The target was a PIN domain-containing protein from Alphaproteobacteria. Its modelled binding site spanned helices and adjoining loops, where hydrophobic side chains lay among lysines and acidic residues.

Target sequence: MTTFIDSNVLIAILKKTEKIHDWAVKELEACKKEGPAVISDVVYSEVSVSLEDVEKVNAFISELGLERYPNNNDDAMFRAGRAHLQYRKNKGERTGTLPDFFIGAIAEVEDAPVMTNDVGRFKTYFPNVRLITPP

The binder was a nanobody (VHH), starting from this sequence: EVQLLESGGGEVQPGGSLRLSCAASGFTGSIAIMSWYRQAPGKQREWVSTILFLGITNYAESVKGRFTISRDNAKNTLYLQMSSLRAEDTAVYYCAALIDREDRPELSYYWGQGTLVTVKP

A model of the two together, with the target as the first chain:
Amino acid sequence: MTTFIDSNVLIAILKKTEKIHDWAVKELEACKKEGPAVISDVVYSEVSVSLEDVEKVNAFISELGLERYPNNNDDAMFRAGRAHLQYRKNKGERTGTLPDFFIGAIAEVEDAPVMTNDVGRFKTYFPNVRLITPP
Amino acid sequence: EVQLLESGGGEVQPGGSLRLSCAASGFTGSIAIMSWYRQAPGKQREWVSTILFLGITNYAESVKGRFTISRDNAKNTLYLQMSSLRAEDTAVYYCAALIDREDRPELSYYWGQGTLVTVKP
Repeated sequence: MTTFIDSNVLIAILKKTEKIHDWAVKELEACKKEGPAVISDVVYSEVSVSLEDVEKVNAFISELGLERYPNNNDDAMFRAGRAHLQYRKNKGERTGTLPDFFIGAIAEVEDAPVMTNDVGRFKTYFPNVRLITPP
Repeated sequence: EVQLLESGGGEVQPGGSLRLSCAASGFTGSIAIMSWYRQAPGKQREWVSTILFLGITNYAESVKGRFTISRDNAKNTLYLQMSSLRAEDTAVYYCAALIDREDRPELSYYWGQGTLVTVKP
């Protein structure tokens, strides 16, 4: 079973001082035994904030055994835009499509769970996507 | 100044064993990930094994069951116990560490100079 990993989980794995570090490490290992642990290009970009260059990001991904989701699913991209439209109708202040909308839309189309520390927008805009969250 | 110092390389007969060590020093912070890589002559550097701070491990398929990675967090030292060695294991072995330094916002990778393992044919 495929699991989509949000960037806040990956950041927690990288930083021992993160509150959810132990959970993030153990839960990622558990989901990898059940199937691929997959990241989107948006998650790649968000994690890049914490690493020096492309080579280091790629090494991190390889060392954790993560897979990349190919960014060629028009249905997922359209759905992300629809979530952003709904967000703006709810008077959301951000002007660009939020990372959560891409992550949630991809997971919805693939009928797969998202591992995340932040349930907020996923619950609102993707209520049928199962979330794997810390206790 | 961050330093990774490998040791334990040498010559060994097929079927033999070696234990590699890598001591990390020269920083304040924590080591998120420690890894072994290797590079045979004329080939690209390849990943061998990784260990996370909590001791969770991952191995390349070619070494599963023969190599064991471990780390001593108190000493910032990484180990690779190599057994059932084959000629194809001949390579320079590199220690790598992804370090979360207290004096930097980004984590940085650091590499050792390498230690040569030769398995005689």

All structures were computed, and each change in binding was judged by how a model rated the variant's interface, with nothing measured. Each design was compared with the working design, the best one up to that point. Numbering ran sequentially along each chain, without an antibody scheme.

The first design combined p.Leu54Glu in CDR2 with p.Tyr109Val in CDR3. Leu54 had rested on target Asp22 and Val25, while Tyr109 had lain against target Lys56, Ala59 and Glu63, hydrogen-bonding to the glutamate. The pair ranked lower and could not be placed reliably. Repulsion from Asp22 or loss of the ring could have been responsible.

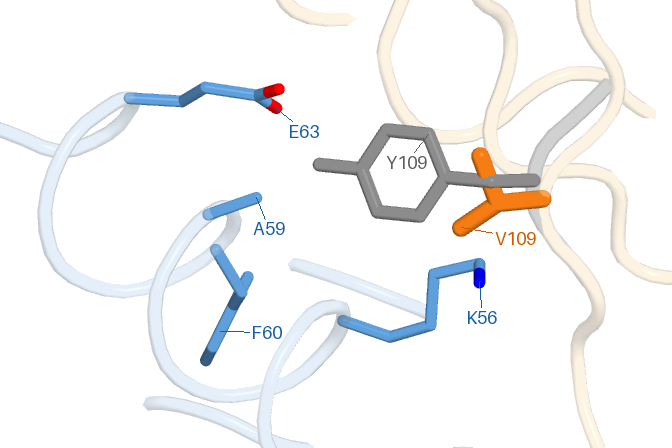
The p.Tyr109Val replacement, with the old side chain gray, the new one orange, and target Lys56, Ala59, Phe60 and Glu63 blue. In every panel, a dashed line is a polar contact in that particular model; the text follows the consensus of the predictions, so the two can differ.

Next, p.Ile33Leu altered a CDR1 residue that touched target Phe60, while p.Tyr109Asn exchanged the same tyrosine for a small amide. The calculation disfavored this design and left its pose uncertain. Asparagine probably lacked tyrosine's reach, though neither replacement was tested alone.

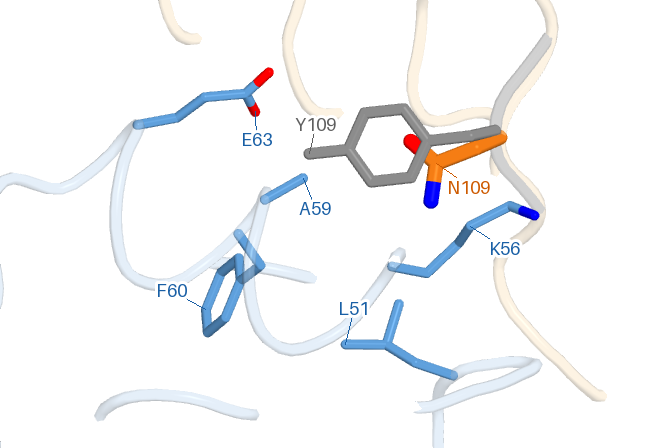
The p.Tyr109Asn replacement, laid onto the earlier design's pose, near target Lys56, Ala59, Phe60 and Glu63.

On its own, p.Tyr109Val removed the ring spanning target Lys56, Ala59 and Glu63. It ranked lower, with no dependable model of the complex. This suggested that tyrosine's broad surface, its hydroxyl or both mattered against this helix.

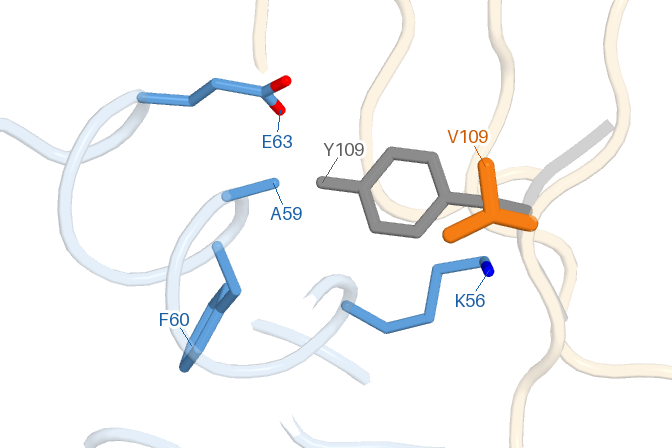
The single replacement p.Tyr109Val beside target Lys56, Ala59, Phe60 and Glu63.

In CDR3, p.Leu107Tyr replaced a leucine that contacted target Leu14 and Lys15 and shared a backbone hydrogen bond with target Ser50. The design was disfavored, and its placement was unclear. The larger ring may have fitted poorly where the two backbones met.

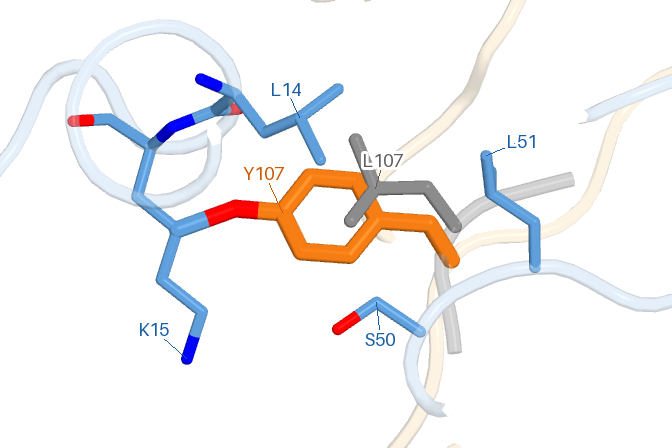
Binder p.Leu107Tyr among target Leu14, Lys15, Ser50 and Leu51.

One position along, p.Ser108His changed a serine hydrogen-bonded to target Glu52. This ranked higher and became the working design. Histidine kept the bond and also leaned against Glu52, so the gain plausibly came from adding contact surface to a polar interaction.

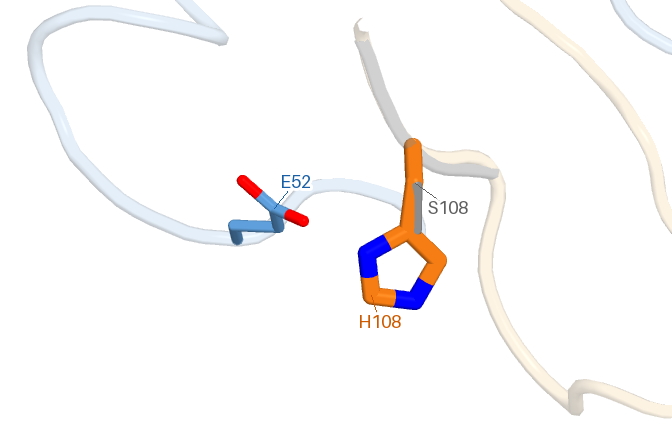
Binder p.Ser108His next to target Glu52.

In CDR2, p.Phe53Lys replaced a ring lying against target Lys16. The design ranked far lower and yielded no trustworthy pose. Placing a positive charge beside the target's lysine was a likely cause.

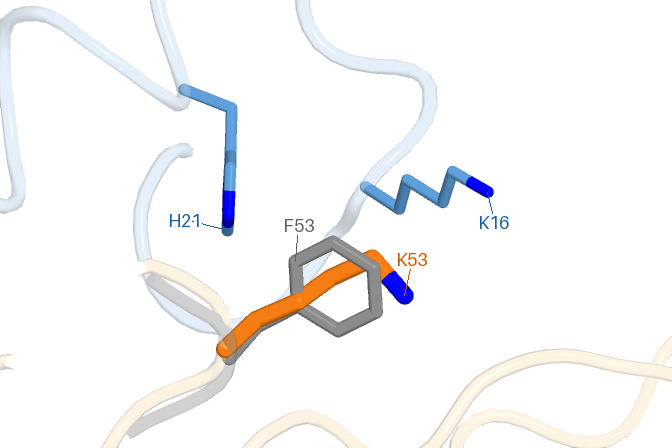
Binder p.Phe53Lys with target Lys16 and His21.

At the same position, p.Phe53Ser exchanged the ring on target Lys16 for a short polar side chain. The calculation strongly favored it, and it was carried forward. Ser53 hydrogen-bonded to target His21, suggesting that this spot suited a neutral polar group. Farther away, binder Glu106 gained contact with target Leu51, and binder Tyr109 gained a backbone hydrogen bond with target Glu52, so the whole nanobody may have seated better.

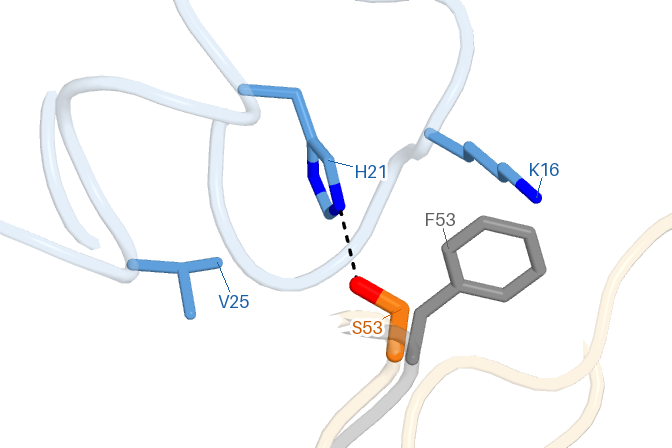
Binder p.Phe53Ser with target Lys16, His21 and Val25.

The CDR1 replacement p.Ala32Met lengthened a side chain that touched target Leu14. It was heavily disfavored. Methionine additionally reached target Lys15 and Lys16, and contacts appeared elsewhere, but binder Ile33 lost target Leu64 and binder Glu106 lost target Ser50 and Leu51. The extra bulk seemed to push other parts of the interface apart.

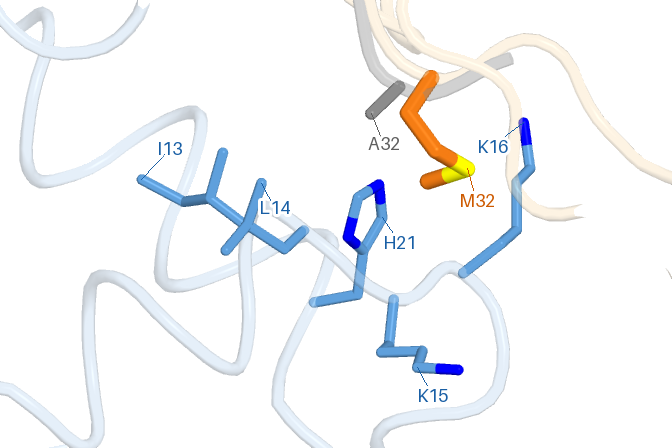
Binder p.Ala32Met near target Leu14, Lys15 and Lys16.

With p.Asp100Glu, the CDR3 aspartate salt-bridged to target Lys15 grew by one methylene. The design ranked lower. Glutamate still touched Lys15 and hydrogen-bonded to target Thr17, but the salt bridge disappeared and several hydrophobic contacts shifted. The position of the charge apparently mattered.

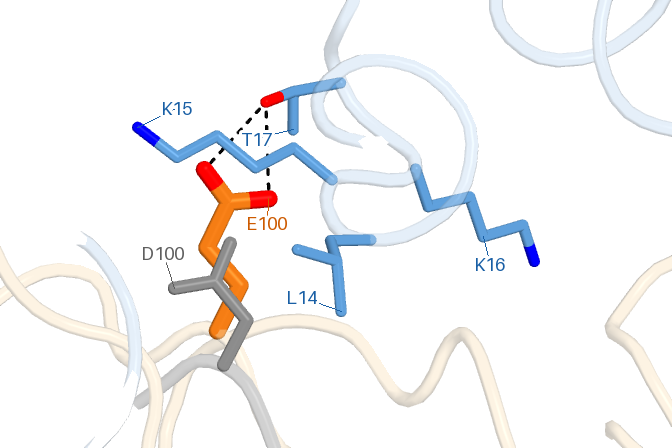
Binder p.Asp100Glu alongside target Leu14, Lys15, Lys16 and Thr17.

In CDR1, p.Ser35Asp replaced a hydrogen-bond partner of target Glu63. The calculation disfavored it. The nanobody adopted a different pose, in which Asp35 formed a salt bridge with target Lys56. Repulsion between Asp35 and Glu63 probably drove the move.

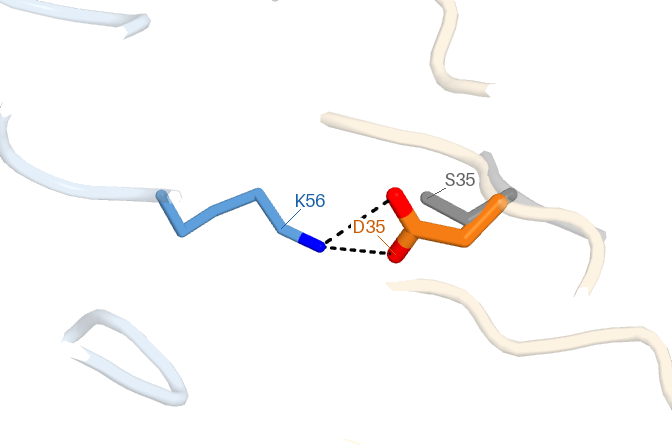
Binder p.Ser35Asp and target Lys56, with the old binder laid onto the new pose.

Another design paired p.Leu54Ser with p.Pro105Tyr. Leu54 had covered target Asp22, Val25 and Lys26, whereas Pro105 in CDR3 had only grazed target Lys15. It ranked far below the working design. Ser54 retained only Val25, and Tyr105 met target Val49. Lost helix coverage or a loop loosened by removing proline could each have contributed.

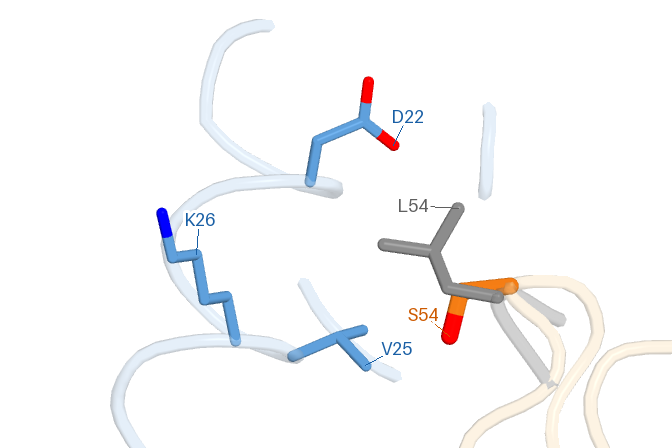
Binder p.Leu54Ser facing target Asp22, Val25 and Lys26.

Two CDR2 replacements, p.Thr50Tyr and p.Asn58Val, came together. Thr50 had sat against target Glu63, and Asn58 had hydrogen-bonded to that residue's backbone. The combination was strongly disfavored, and no reliable arrangement emerged. Crowding by tyrosine and loss of the amide's bond were both possible explanations.

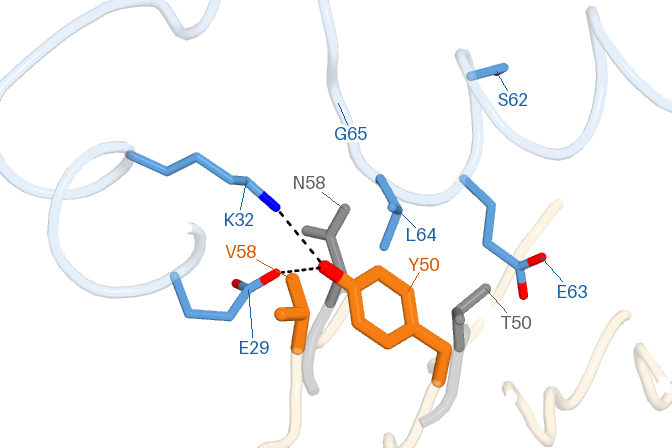
Binder p.Thr50Tyr and p.Asn58Val near target Glu29, Lys32, Glu63 and Leu64.

The design with p.Ile56Val and p.Glu106Thr shortened a CDR2 residue on target Val25 and Glu29 and a CDR3 residue on target Ser50 and Leu51. It was favored, and both replacements entered the working design. Each new residue kept the same partners, so the contacts did not explain the gain, and neither could be credited alone.

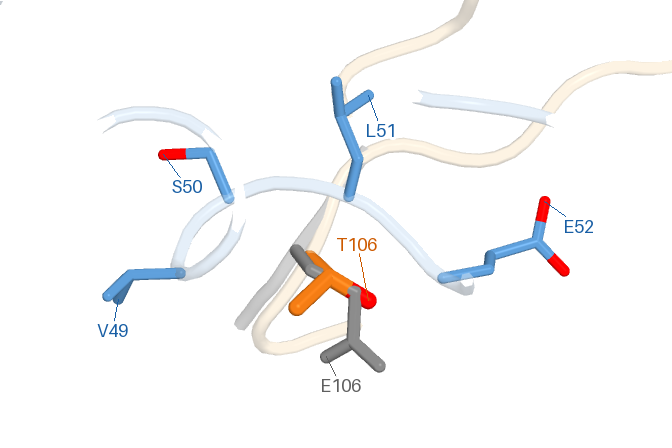
Binder p.Glu106Thr beside target Val49, Ser50, Leu51 and Glu52.

In CDR2, p.Leu52Phe enlarged a side chain resting on target Val25. The result ranked far lower. Phenylalanine kept Val25 and added target Leu64, but its rigid ring may have been too bulky for the space between them.

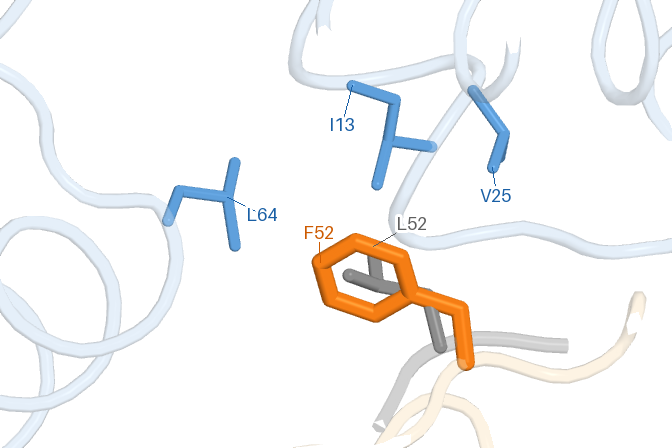
Binder p.Leu52Phe among target Ile13, Val25 and Leu64.

The replacement p.Leu54Ile moved the branch point of the side chain covering target Asp22, Val25 and Lys26. The calculation disfavored it. All three partners remained, leaving no clear cause beyond a possible preference for leucine's shape.

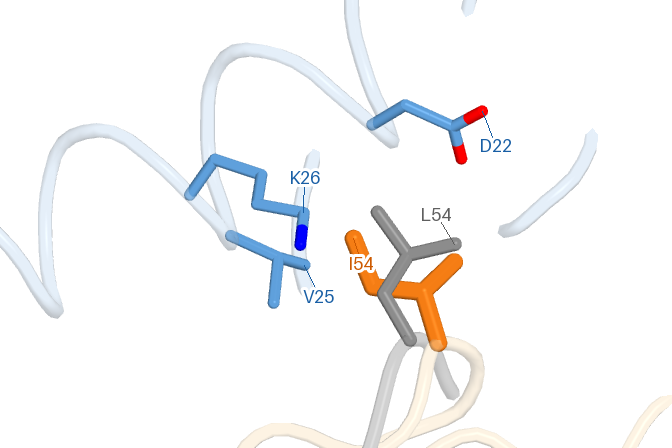
Binder p.Leu54Ile against target Asp22, Val25 and Lys26.

With p.Ser53His, an imidazole took the place of the hydroxyl bonded to target His21. The ranking was essentially unchanged, and serine stayed. Histidine lay against target Lys16 and His21, perhaps offsetting the lost bond. Small size was evidently not essential here.

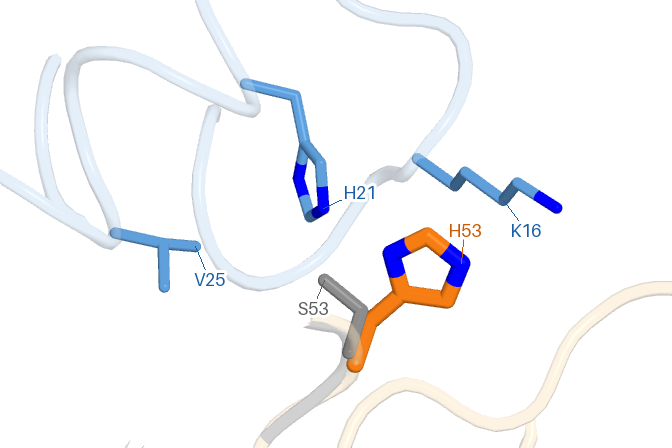
Binder p.Ser53His with target Lys16, His21 and Val25.

In CDR3, p.His108Asn replaced the histidine that touched and hydrogen-bonded to target Glu52. It ranked about level with the working design and was not adopted. Asparagine still touched Glu52, which lost its bonds to binder residues 108 and 109 but gained one to binder Thr106. That bond and new contacts at target Glu63 may have balanced the losses.

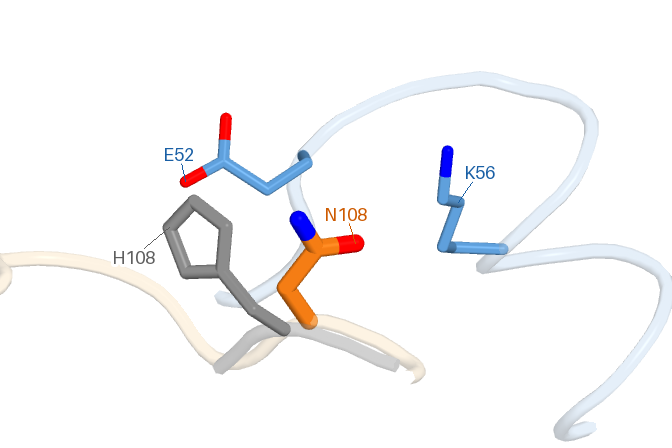
Binder p.His108Asn near target Glu52 and Lys56.

Together, p.Ala32Val and p.Val56Thr enlarged the residue on target Leu14 and put a hydroxyl on the one touching target Val25 and Glu29. This design ranked lower. Those contacts persisted, and Thr56 added a hydrogen bond to Glu29. Bulk at position 32 or the cost of partly burying a hydroxyl might have outweighed it, but the effects were not separated.

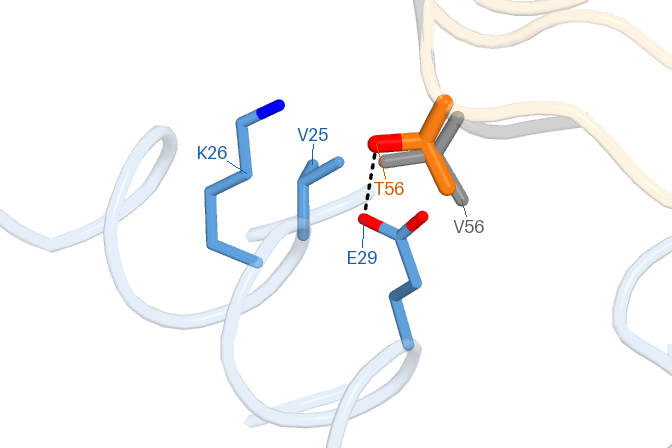
Binder p.Val56Thr beside target Val25, Lys26 and Glu29.

The best design overall carried p.Phe53Ser, p.Ile56Val, p.Glu106Thr and p.Ser108His. It ranked far higher than the start, and its interface was predicted with confidence.

Final sequence: EVQLLESGGGEVQPGGSLRLSCAASGFTGSIAIMSWYRQAPGKQREWVSTILSLGVTNYAESVKGRFTISRDNAKNTLYLQMSSLRAEDTAVYYCAALIDREDRPTLHYYWGQGTLVTVKP

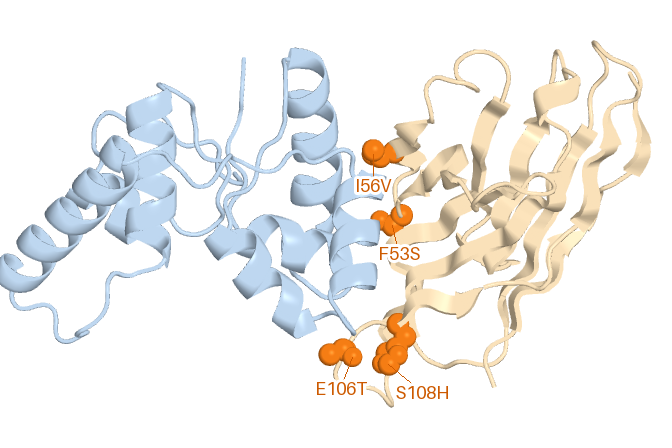
The whole final complex, with the target pale blue, the binder pale orange and side chains differing from the start as orange spheres.

The predictions favored a binder that surrounded target Glu63 with neutral hydrogen-bonding groups, supplied by Ser35, framework Tyr37, Asn58 and Tyr109, whose ring also covered the helix. They favored aliphatic side chains on the hydrophobic patches, with binder Leu52, Leu54 and Val56 on target Val25, and binder Ala32 and Leu107 on target Leu14. Binder Ile33 covered target Phe60 and Leu64, and binder Leu98 met target Leu51, though neither was varied alone. Among the polar contacts, the calculation preferred the short binder Asp100 at target Lys15, serine or histidine at binder position 53, and histidine or asparagine at 108.

The changes to avoid, by these predictions, were added bulk at binder positions 32, 52 and 107, like charges beside target Lys16 or Glu63, and replacement of binder Leu54 or Tyr109. Extra contacts often accompanied a lower rank, so matching shape and charge appeared to be the better guide to predicted binding.